Mutating a nanobody against a Caulobacteraceae carrier domain

The target is a carrier domain-containing protein from Caulobacteraceae.

Target sequence: MIAEQRRAACDPRIDGIVQGLLAKRGRPAVTDLDQDLNEAGLTSVDMVNLMLAVEGEFDIEIPAALMKPEHFRTLRAIEALVAKVTAA

Starting nanobody, numbered sequentially along the chain: QVQLQESGGGLVQAGGSLRLSCAASGRIGMILYMGWYRQAPGKERELVATIIILGGIEYADSVRGRFTIARDNAKNTVYLQMNSLNPEDTAVYYCNALVRLADDRETGEYWGQGTQVTVSS

Structure prediction before any mutation:
């Protein structure tokens, strides 16, 4: 009956950044890796701040070509983006 | 190390239009967002419209459908076309940008001096 706990599959650094931004907006935590973060309460400006926090946390530079809304729409998408940039 | 210069404000009758411009100059590597805030007397500064690098334009609900923001990337300039103005749009309009600097890649938020828009009834 604990089938909905999927946060363990998400990198805790990414999760922490996103939940911190949601908390600043007074929004509940997101538990579904596929939840649209804009629908969860993050603004498009929050998405820029999320991107910057991810760059700082992982010590990476996200290429301009990958600065697209689909890469930041969900926890799963952010994780995939970080894996892609880190592997390169 | 970035300067934002607004222009285009003024006095206009209700129902009229104005077009604001804001040009960014200086140590610009990348503009992460650029747009407009406004502040009426006795009120907090509020977002009006902004263009965001992650693909989007945000408008305040009070201006959606009446105001249009556009960007000229070659000139690092944004424009705000304001149509169907009403007295509640009276405010100082401030250009705002989040900029990654060209040479040291520091990110900073910058503001213009503001331009007055006055809508008379």
């Amino acid at each position: 009956m604990i089938a909905e706990q999927r946060r363990a599959a998400c990198d805790p650094r990414i999760d922490g950044i996103v939940q911190g931004l949601l908390a600043k907006r007074g929004r509940p935590a997101v538990t579904d890796l596929d939840q649209d973060l804009n629908e969860a309460g993050l603004t498009s400006v929050d998405m820029v701040n999320l991107m910057l926090a991810v760059e700082g946390e992982f010590d990476i530079e996200i290429p301009a070509a990958l600065m697209k809304p689909e890469h930041f729409r969900t926890l799963r998408a952010i994780e995939a983006l970080v894996a892609k940039v880190t592997a390169a | 190390q970035v300067q934002l210069q607004e222009s285009g404000g003024g006095l206009v009758q209700a129902g009229g239009s104005l077009r604001l411009s804001c040009a960014a100059s200086g140590r610009i590597g990348m503009i992460l967002y650029m747009g407009w805030y406004r502040q009426a007397p006795g009120k907090e500064r509020e977002l009006v419209a902004t263009i965001i690098i992650l693909g989007g334009i945000e408008y305040a609900d009070s201006v959606r459908g009446r105001f249009t923001i556009a960007r000229d990337n070659a000139k690092n300039t944004v424009y705000l076309q304001m149509n169907s103005l009403n007295p509640e749009d009276t405010a100082v309009y401030y250009c705002n940008a989040l900029v990654r600097l060209a040479d040291d890649r520091e990110t900073g938020e910058y503001w213009g001096q503001g331009t007055q828009v006055t809508v008379s009834s």

All structures and binding effects described here are computed predictions rather than measurements.

Against the target, Y33->F with D103->G makes for a far worse predicted binder. In CDR1, Y33 rests on target V45 and V48, whereas phenylalanine keeps only V48. Position 103, in CDR3, has no stable contact in either form. So small a change in contacts hardly explains the loss, and the starting sequence remains the working design.

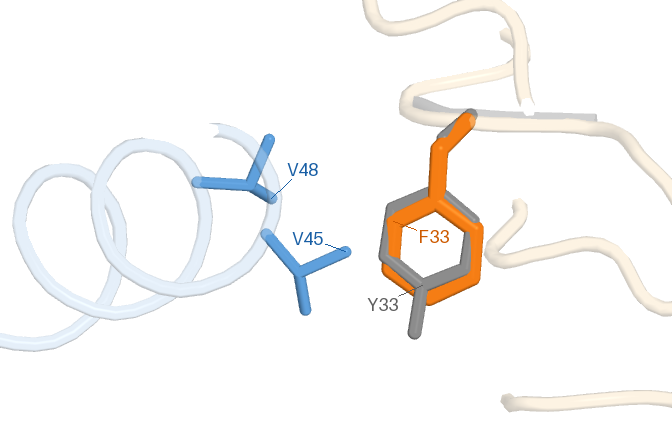
Y33->F beside target V45 and V48, with the old side chain gray, the new one orange and target residues blue. In every panel, a dashed line is a polar contact in that particular model; a bond that most other predictions lack is treated as absent in the text.

Predicted binding by the mutant carrying L32->I, Y33->F, L98->K and R105->N trails far behind that of the working design. Originally, L32 in CDR1 lies against target V48 and L52, L98 in CDR3 grazes the same pair, and R105 forms a salt bridge with target E61. The mutant cannot be placed reliably, so its contacts are unknown. Putting a charge beside a hydrophobic patch while removing one from an ion pair is plausibly costly.

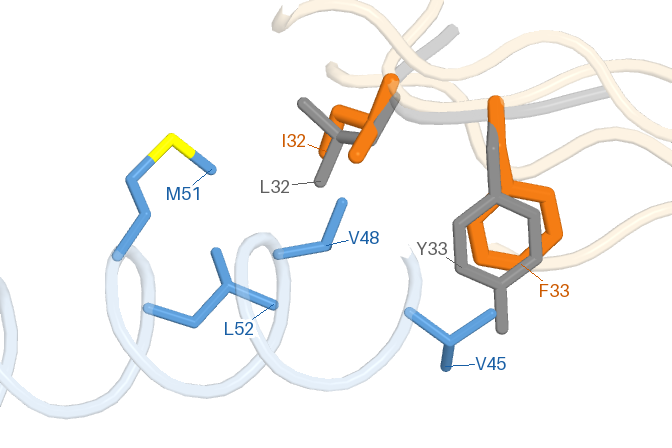
L32->I and Y33->F near target V45, V48, M51 and L52.

There is reason to expect that G29->K with M30->I makes binding stronger. Both lie in CDR1. Where glycine made no lasting contact, K29 forms a salt bridge with target E61, and I30 keeps the methionine's contact with target M67 while adding A64. L54 in CDR2 also gains target M51. Either charge pairing or closer nonpolar packing could account for the gain, and both mutations enter the working design.

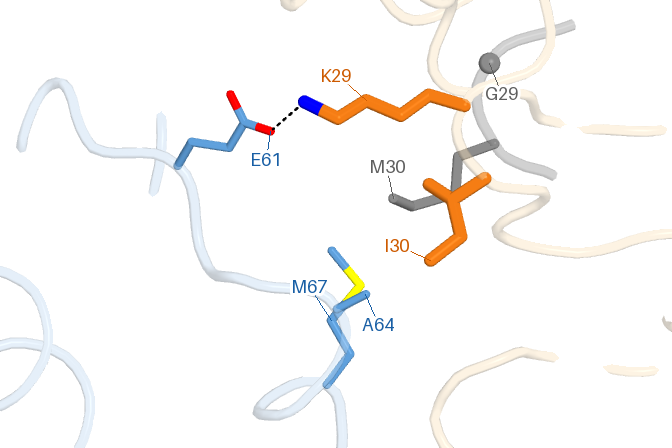
G29->K and M30->I with target E61, A64 and M67.

Applied to this binder, L98->W with T107->W is predicted to be detrimental. The original CDR3 residues only brush the target, L98 at V48 and L52, and T107 at L52. The mutant binds in a different pose: W98 hydrogen-bonds to the backbone of target G16 and lies against Q19, G20 and A23, while W107 bonds to the backbone of target R13 and lies against R13, G16 and I17. The bulky rings may fit the original site poorly, and the mutant is set aside.

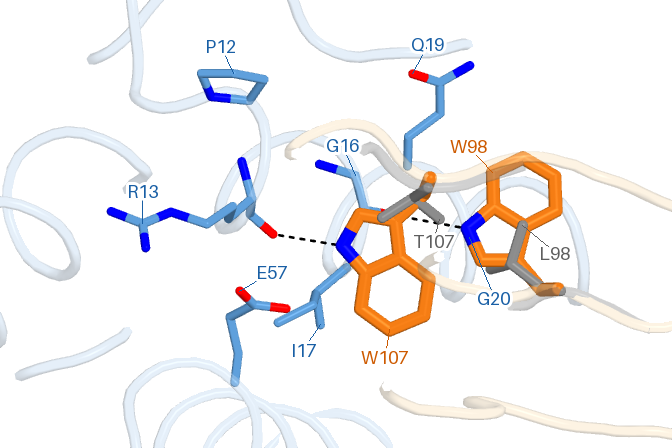
L98->W and T107->W, with the old binder laid onto the new pose, near target R13, G16, I17, Q19 and G20.

The mutant combining L32->G and R100->L is predicted to lower affinity sharply. No dependable pose emerges. Glycine removes the side chain that covered target V48 and L52, and leucine cannot replace the salt bridge from R100, in CDR3, to target E55. Either loss could be responsible.

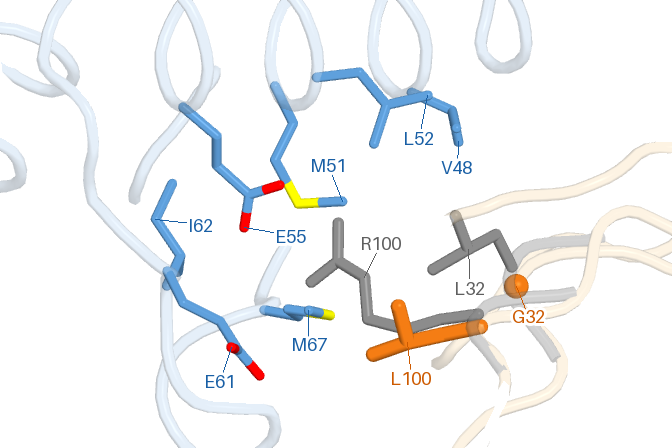
L32->G and R100->L, laid onto the earlier pose, near target V48, L52 and E55.

With I53->Y, L54->D, G55->W and E58->A in CDR2, modelled binding is judged far worse than in the working design. Beforehand, I53 touches target M67, and L54 nestles among target M47, V48, M51, M67, K68 and F72. G55 skims target S44 and P69, and E58 hydrogen-bonds to the S44 backbone. The mutant's placement is uncertain. Aspartate in the largely nonpolar pocket of L54 is a likely culprit, since burying a charge is expensive, although the other mutations may contribute.

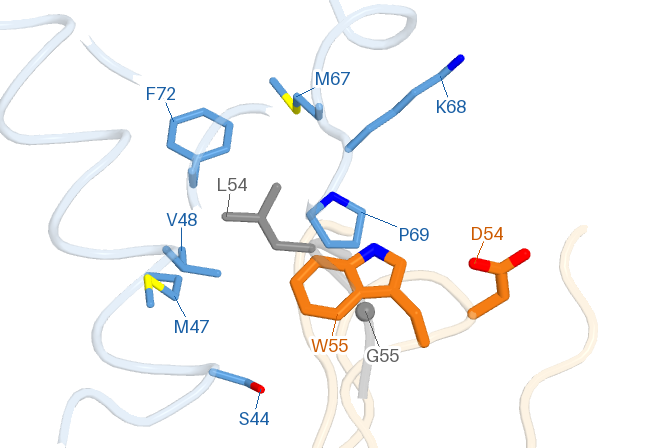
L54->D and G55->W, laid onto the earlier pose, near target S44, M47, M67, P69 and F72.

Together, I52->S, L54->Y, E58->T and R105->Y make for a far worse predicted binder. In CDR2, S52 trades the isoleucine's packing on target S44 and V45 for a hydrogen bond to S44, and T58 loses the bond to that residue's backbone. Y54 stays in the pocket, reaching target P69 but not M51, which binder L32 now touches. Y105 hydrogen-bonds to target E61 but gives up the arginine's salt bridge, which in the working design is with target D59. The new hydrogen bonds apparently do not repay what is lost.

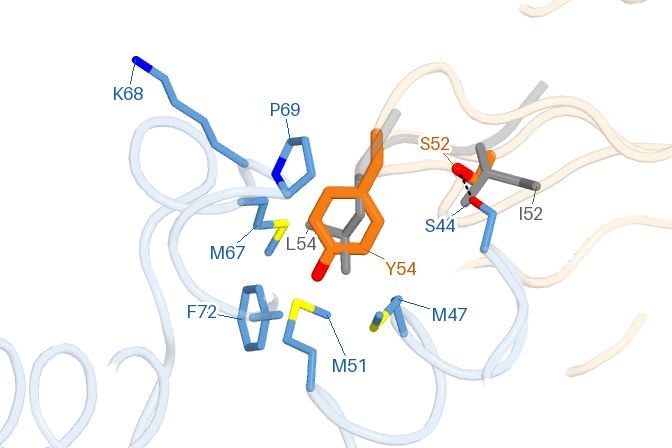
L54->Y and I52->S with target S44, M47, M51, M67, P69 and F72.

Computed binding by the L32->Y, I52->M, R105->H and T107->M mutant falls far short of the working design's. Without a trustworthy pose, only the old contacts offer clues. Tyrosine brings a hydroxyl toward target V48 and L52, methionine replaces a branched side chain at target S44 and V45, and the mostly neutral histidine is a poor partner for target D59. T107 had little contact to lose.

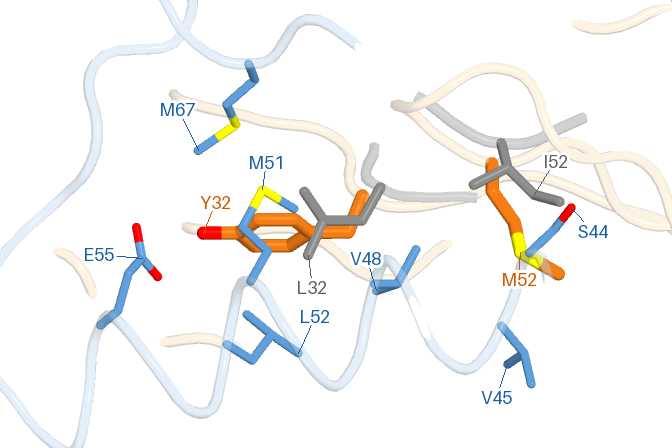
L32->Y and I52->M near target S44, V45, V48 and L52.

The mutations G55->W and L98->W are expected to make binding much weaker. Both turn glancing contacts into real packing, W55 on target S44, M47 and P69, and W98 on target V48 and L52. Binder L32 and T107 also gain contacts, with target M51 and L52 respectively. However, I30 leaves target A64, and E58 loses its bond to the target S44 backbone. The added bulk seems to disturb the existing fit, so more contact need not mean better binding.

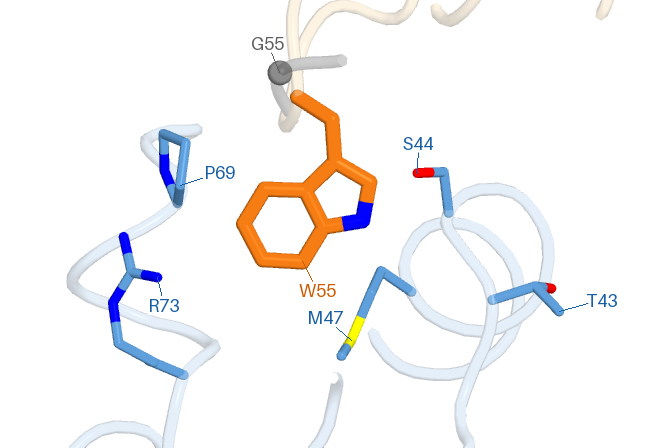
G55->W with target S44, M47 and P69.

Applied to the working design, I52->R with R100->Q is predicted to be highly detrimental. The resulting complex is too uncertain to interpret. Arginine puts a long, charged side chain where isoleucine sat against target S44 and V45, and glutamine lacks the charge that paired R100 with target E55.

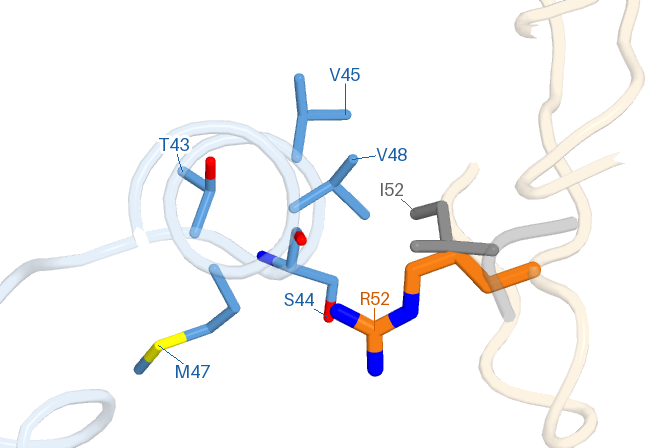
I52->R, laid onto the earlier pose, near target S44, V45 and V48.

The L54->R, G55->M and R105->D mutant is classed as strongly affinity-lowering in the predictions. It too has no reliable pose. Arginine brings charge to the methionine-rich pocket of L54, and methionine adds bulk where G55 skimmed target S44 and P69. Aspartate at 105 would face target D59 and E61, probably turning attraction into repulsion.

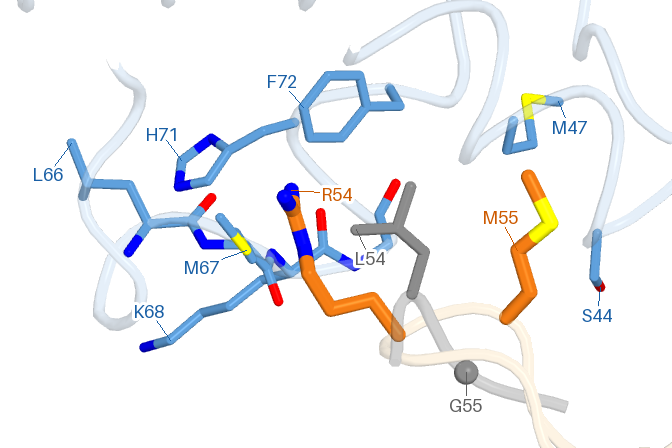
L54->R and G55->M, laid onto the earlier pose, near target S44, M47, M67, P69 and F72.

Compared with the working design, the Y33->L, T107->N and G108->E mutant is judged better in predicted binding. By now Y33 only grazes target V45, as does its replacement. N107 settles against target L52, which threonine merely brushed, and position 108 in CDR3 stays out of steady contact. Elsewhere, binder I52 shifts from target V45 to V48, binder L32 and L54 let go of V48, and E58 gains packing on target S44. These exchanges do not clearly explain the gain, but position 33 evidently need not be aromatic. All three mutations are carried forward.

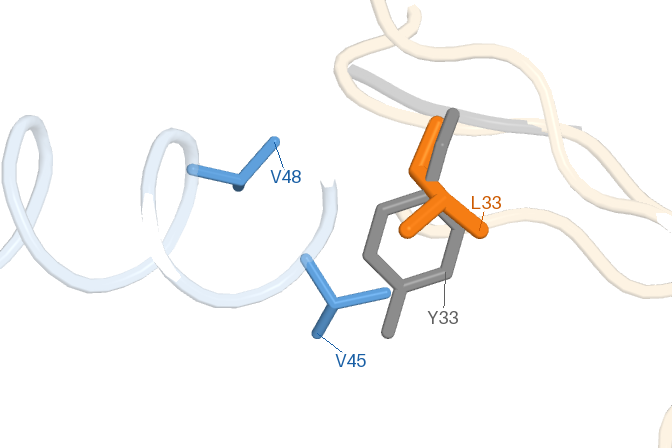
Y33->L beside target V45 and V48.

Against the target, L101->I, E106->I and E108->K make for an essentially unchanged predicted binder. None of these CDR3 positions holds a steady contact before or after, which probably explains why even a charge reversal is tolerated. The working design stays as it is.

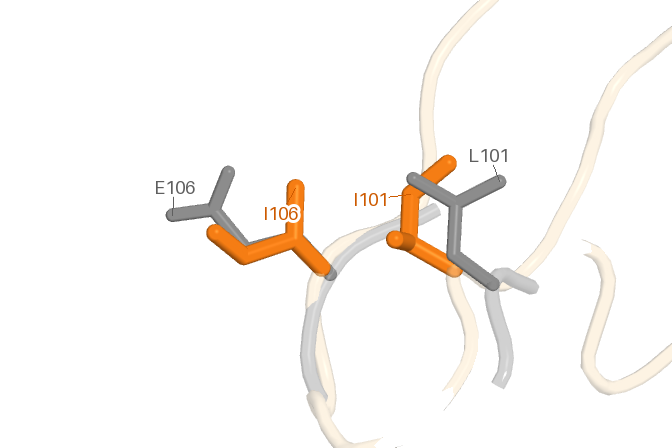
L101->I and E106->I, with no target residue close enough to be drawn.

Predicted binding by the G56->S and I57->T mutant resembles that of the working design. Both CDR2 positions lightly touch target S44 to begin with. S56 adds a hydrogen bond to it, T57 remains marginal, and binder L54 loses target M47. The gain and loss may cancel, and the pair is not adopted here.

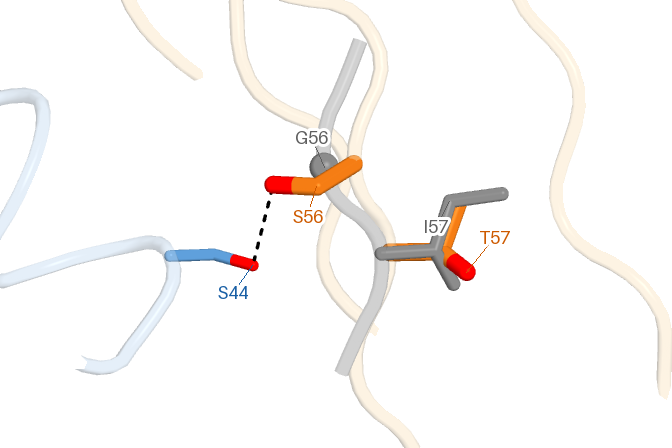
G56->S and I57->T beside target S44.

There is reason to expect that G56->S with E58->D makes binding neither stronger nor weaker. S56 again bonds to target S44. The shorter D58 keeps the glutamate's packing and backbone bond there and adds another hydrogen bond to S44, while L54 again loses target M47. Extra polar contacts at this serine seem to earn little, perhaps because they only replace bonds to water, and the working design is retained.

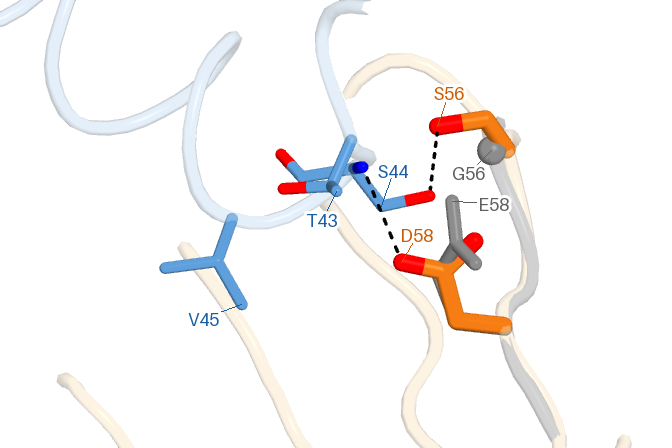
E58->D and G56->S with target T43, S44 and V45.

Applied together, L32->F, G56->S, I57->T and D104->T are predicted to be beneficial. L32 had been touching target L52 and M67, and F32 keeps both while recovering V48. Binder I53 gains target M51, and L54 gains M51 and P69. S56 bonds to target S44, T57 barely reaches it, and position 104 in CDR3 has no lasting contact either way. Because G56->S with I57->T was neutral on its own, the likeliest explanation is that the phenyl ring covers the hydrophobic patch more fully, although D104->T cannot be excluded. This mutant becomes the working design.

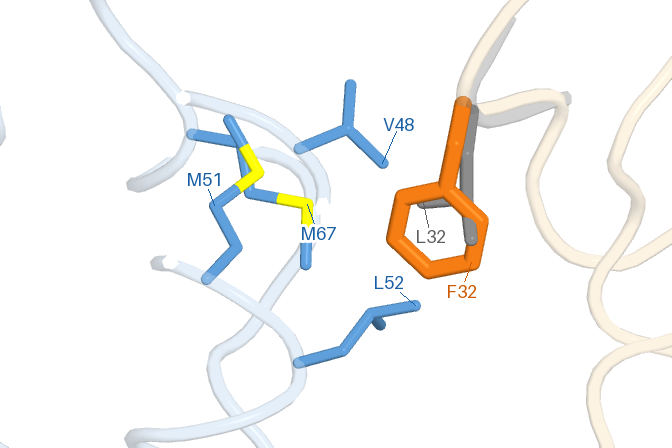
L32->F with target V48, M51, L52 and M67.

The mutant with F32->N, L33->Q, L54->Y and R105->K is predicted to lower affinity severely. It yields no credible pose. Polar amides replace the ring on target V48, L52 and M67 and the leucine near V45, and tyrosine may crowd the pocket of L54. Lysine keeps its charge but may not reproduce the way R105 engages both target D59 and the I60 backbone.

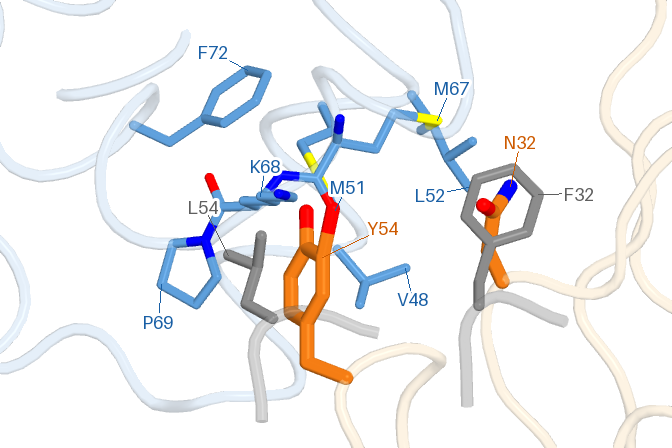
L54->Y and F32->N near target V48, M51, L52, M67 and F72.

For L54->K with L98->S, modelled binding is judged far worse than in the working design. The mutant's position on the target is unresolved. L98 only skirts target V48 and L52, whereas L54 is surrounded by target M47, M51, M67, K68, P69 and F72, so a charge at 54 is the more probable cause.

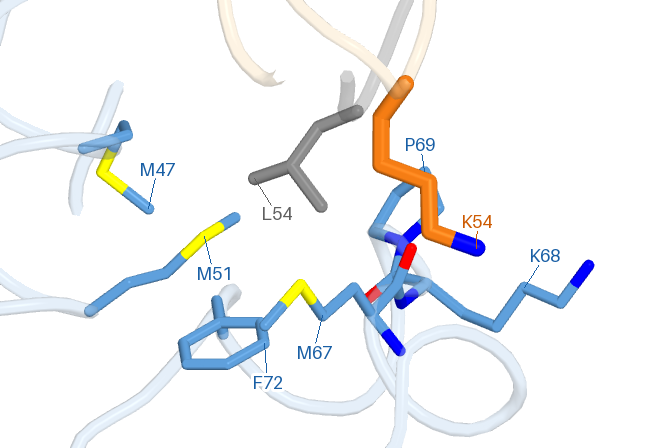
L54->K, laid onto the earlier pose, near target M47, M51, M67, K68, P69 and F72.

The best design overall therefore carries G29->K, M30->I, L32->F, Y33->L, G56->S, I57->T, D104->T, T107->N and G108->E. It is predicted to bind far better than the starting nanobody, with a confidently modelled interface.

Final sequence: QVQLQESGGGLVQAGGSLRLSCAASGRIKIIFLMGWYRQAPGKERELVATIIILGSTEYADSVRGRFTIARDNAKNTVYLQMNSLNPEDTAVYYCNALVRLADTRENEEYWGQGTQVTVSS

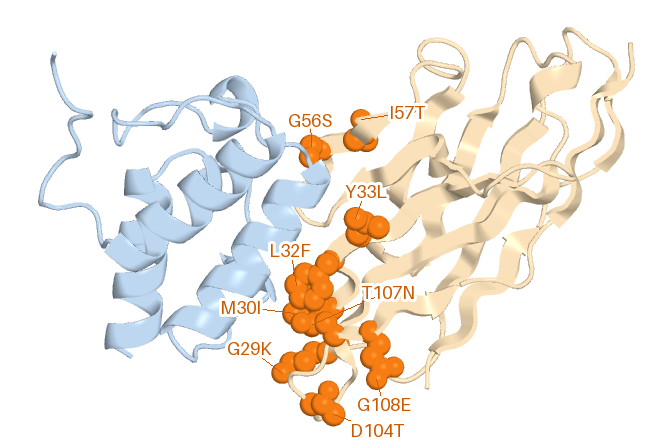
The final complex, with the target pale blue, the binder pale orange and side chains that differ from the start as orange spheres.

The predictions favor a hydrophobic centre flanked by positive charge, although mutations always came in groups and individual roles are inferred. At the centre, binder L54 fills the pocket around target M47, M51, M67 and F72, and F32 covers target V48, L52 and M67. Isoleucines at binder positions 30, 52 and 53 complete the packing. Along the target's acidic edge, the favored pairings are binder K29 with E61, R100 with E55 and E61, and R105 with D59. An acidic residue at binder position 58 holds the backbone of target S44, where further hydrogen bonds add little.

The predictions weigh against charged residues or tyrosine at binder position 54, small or polar residues at 32, and replacing I52, R100 or R105. Mutants with a large residue at 55 or tryptophan at 98 also fare poorly, even when they add contacts. Binder positions 101, 106 and 108, which stay clear of the target, appear to leave the most freedom.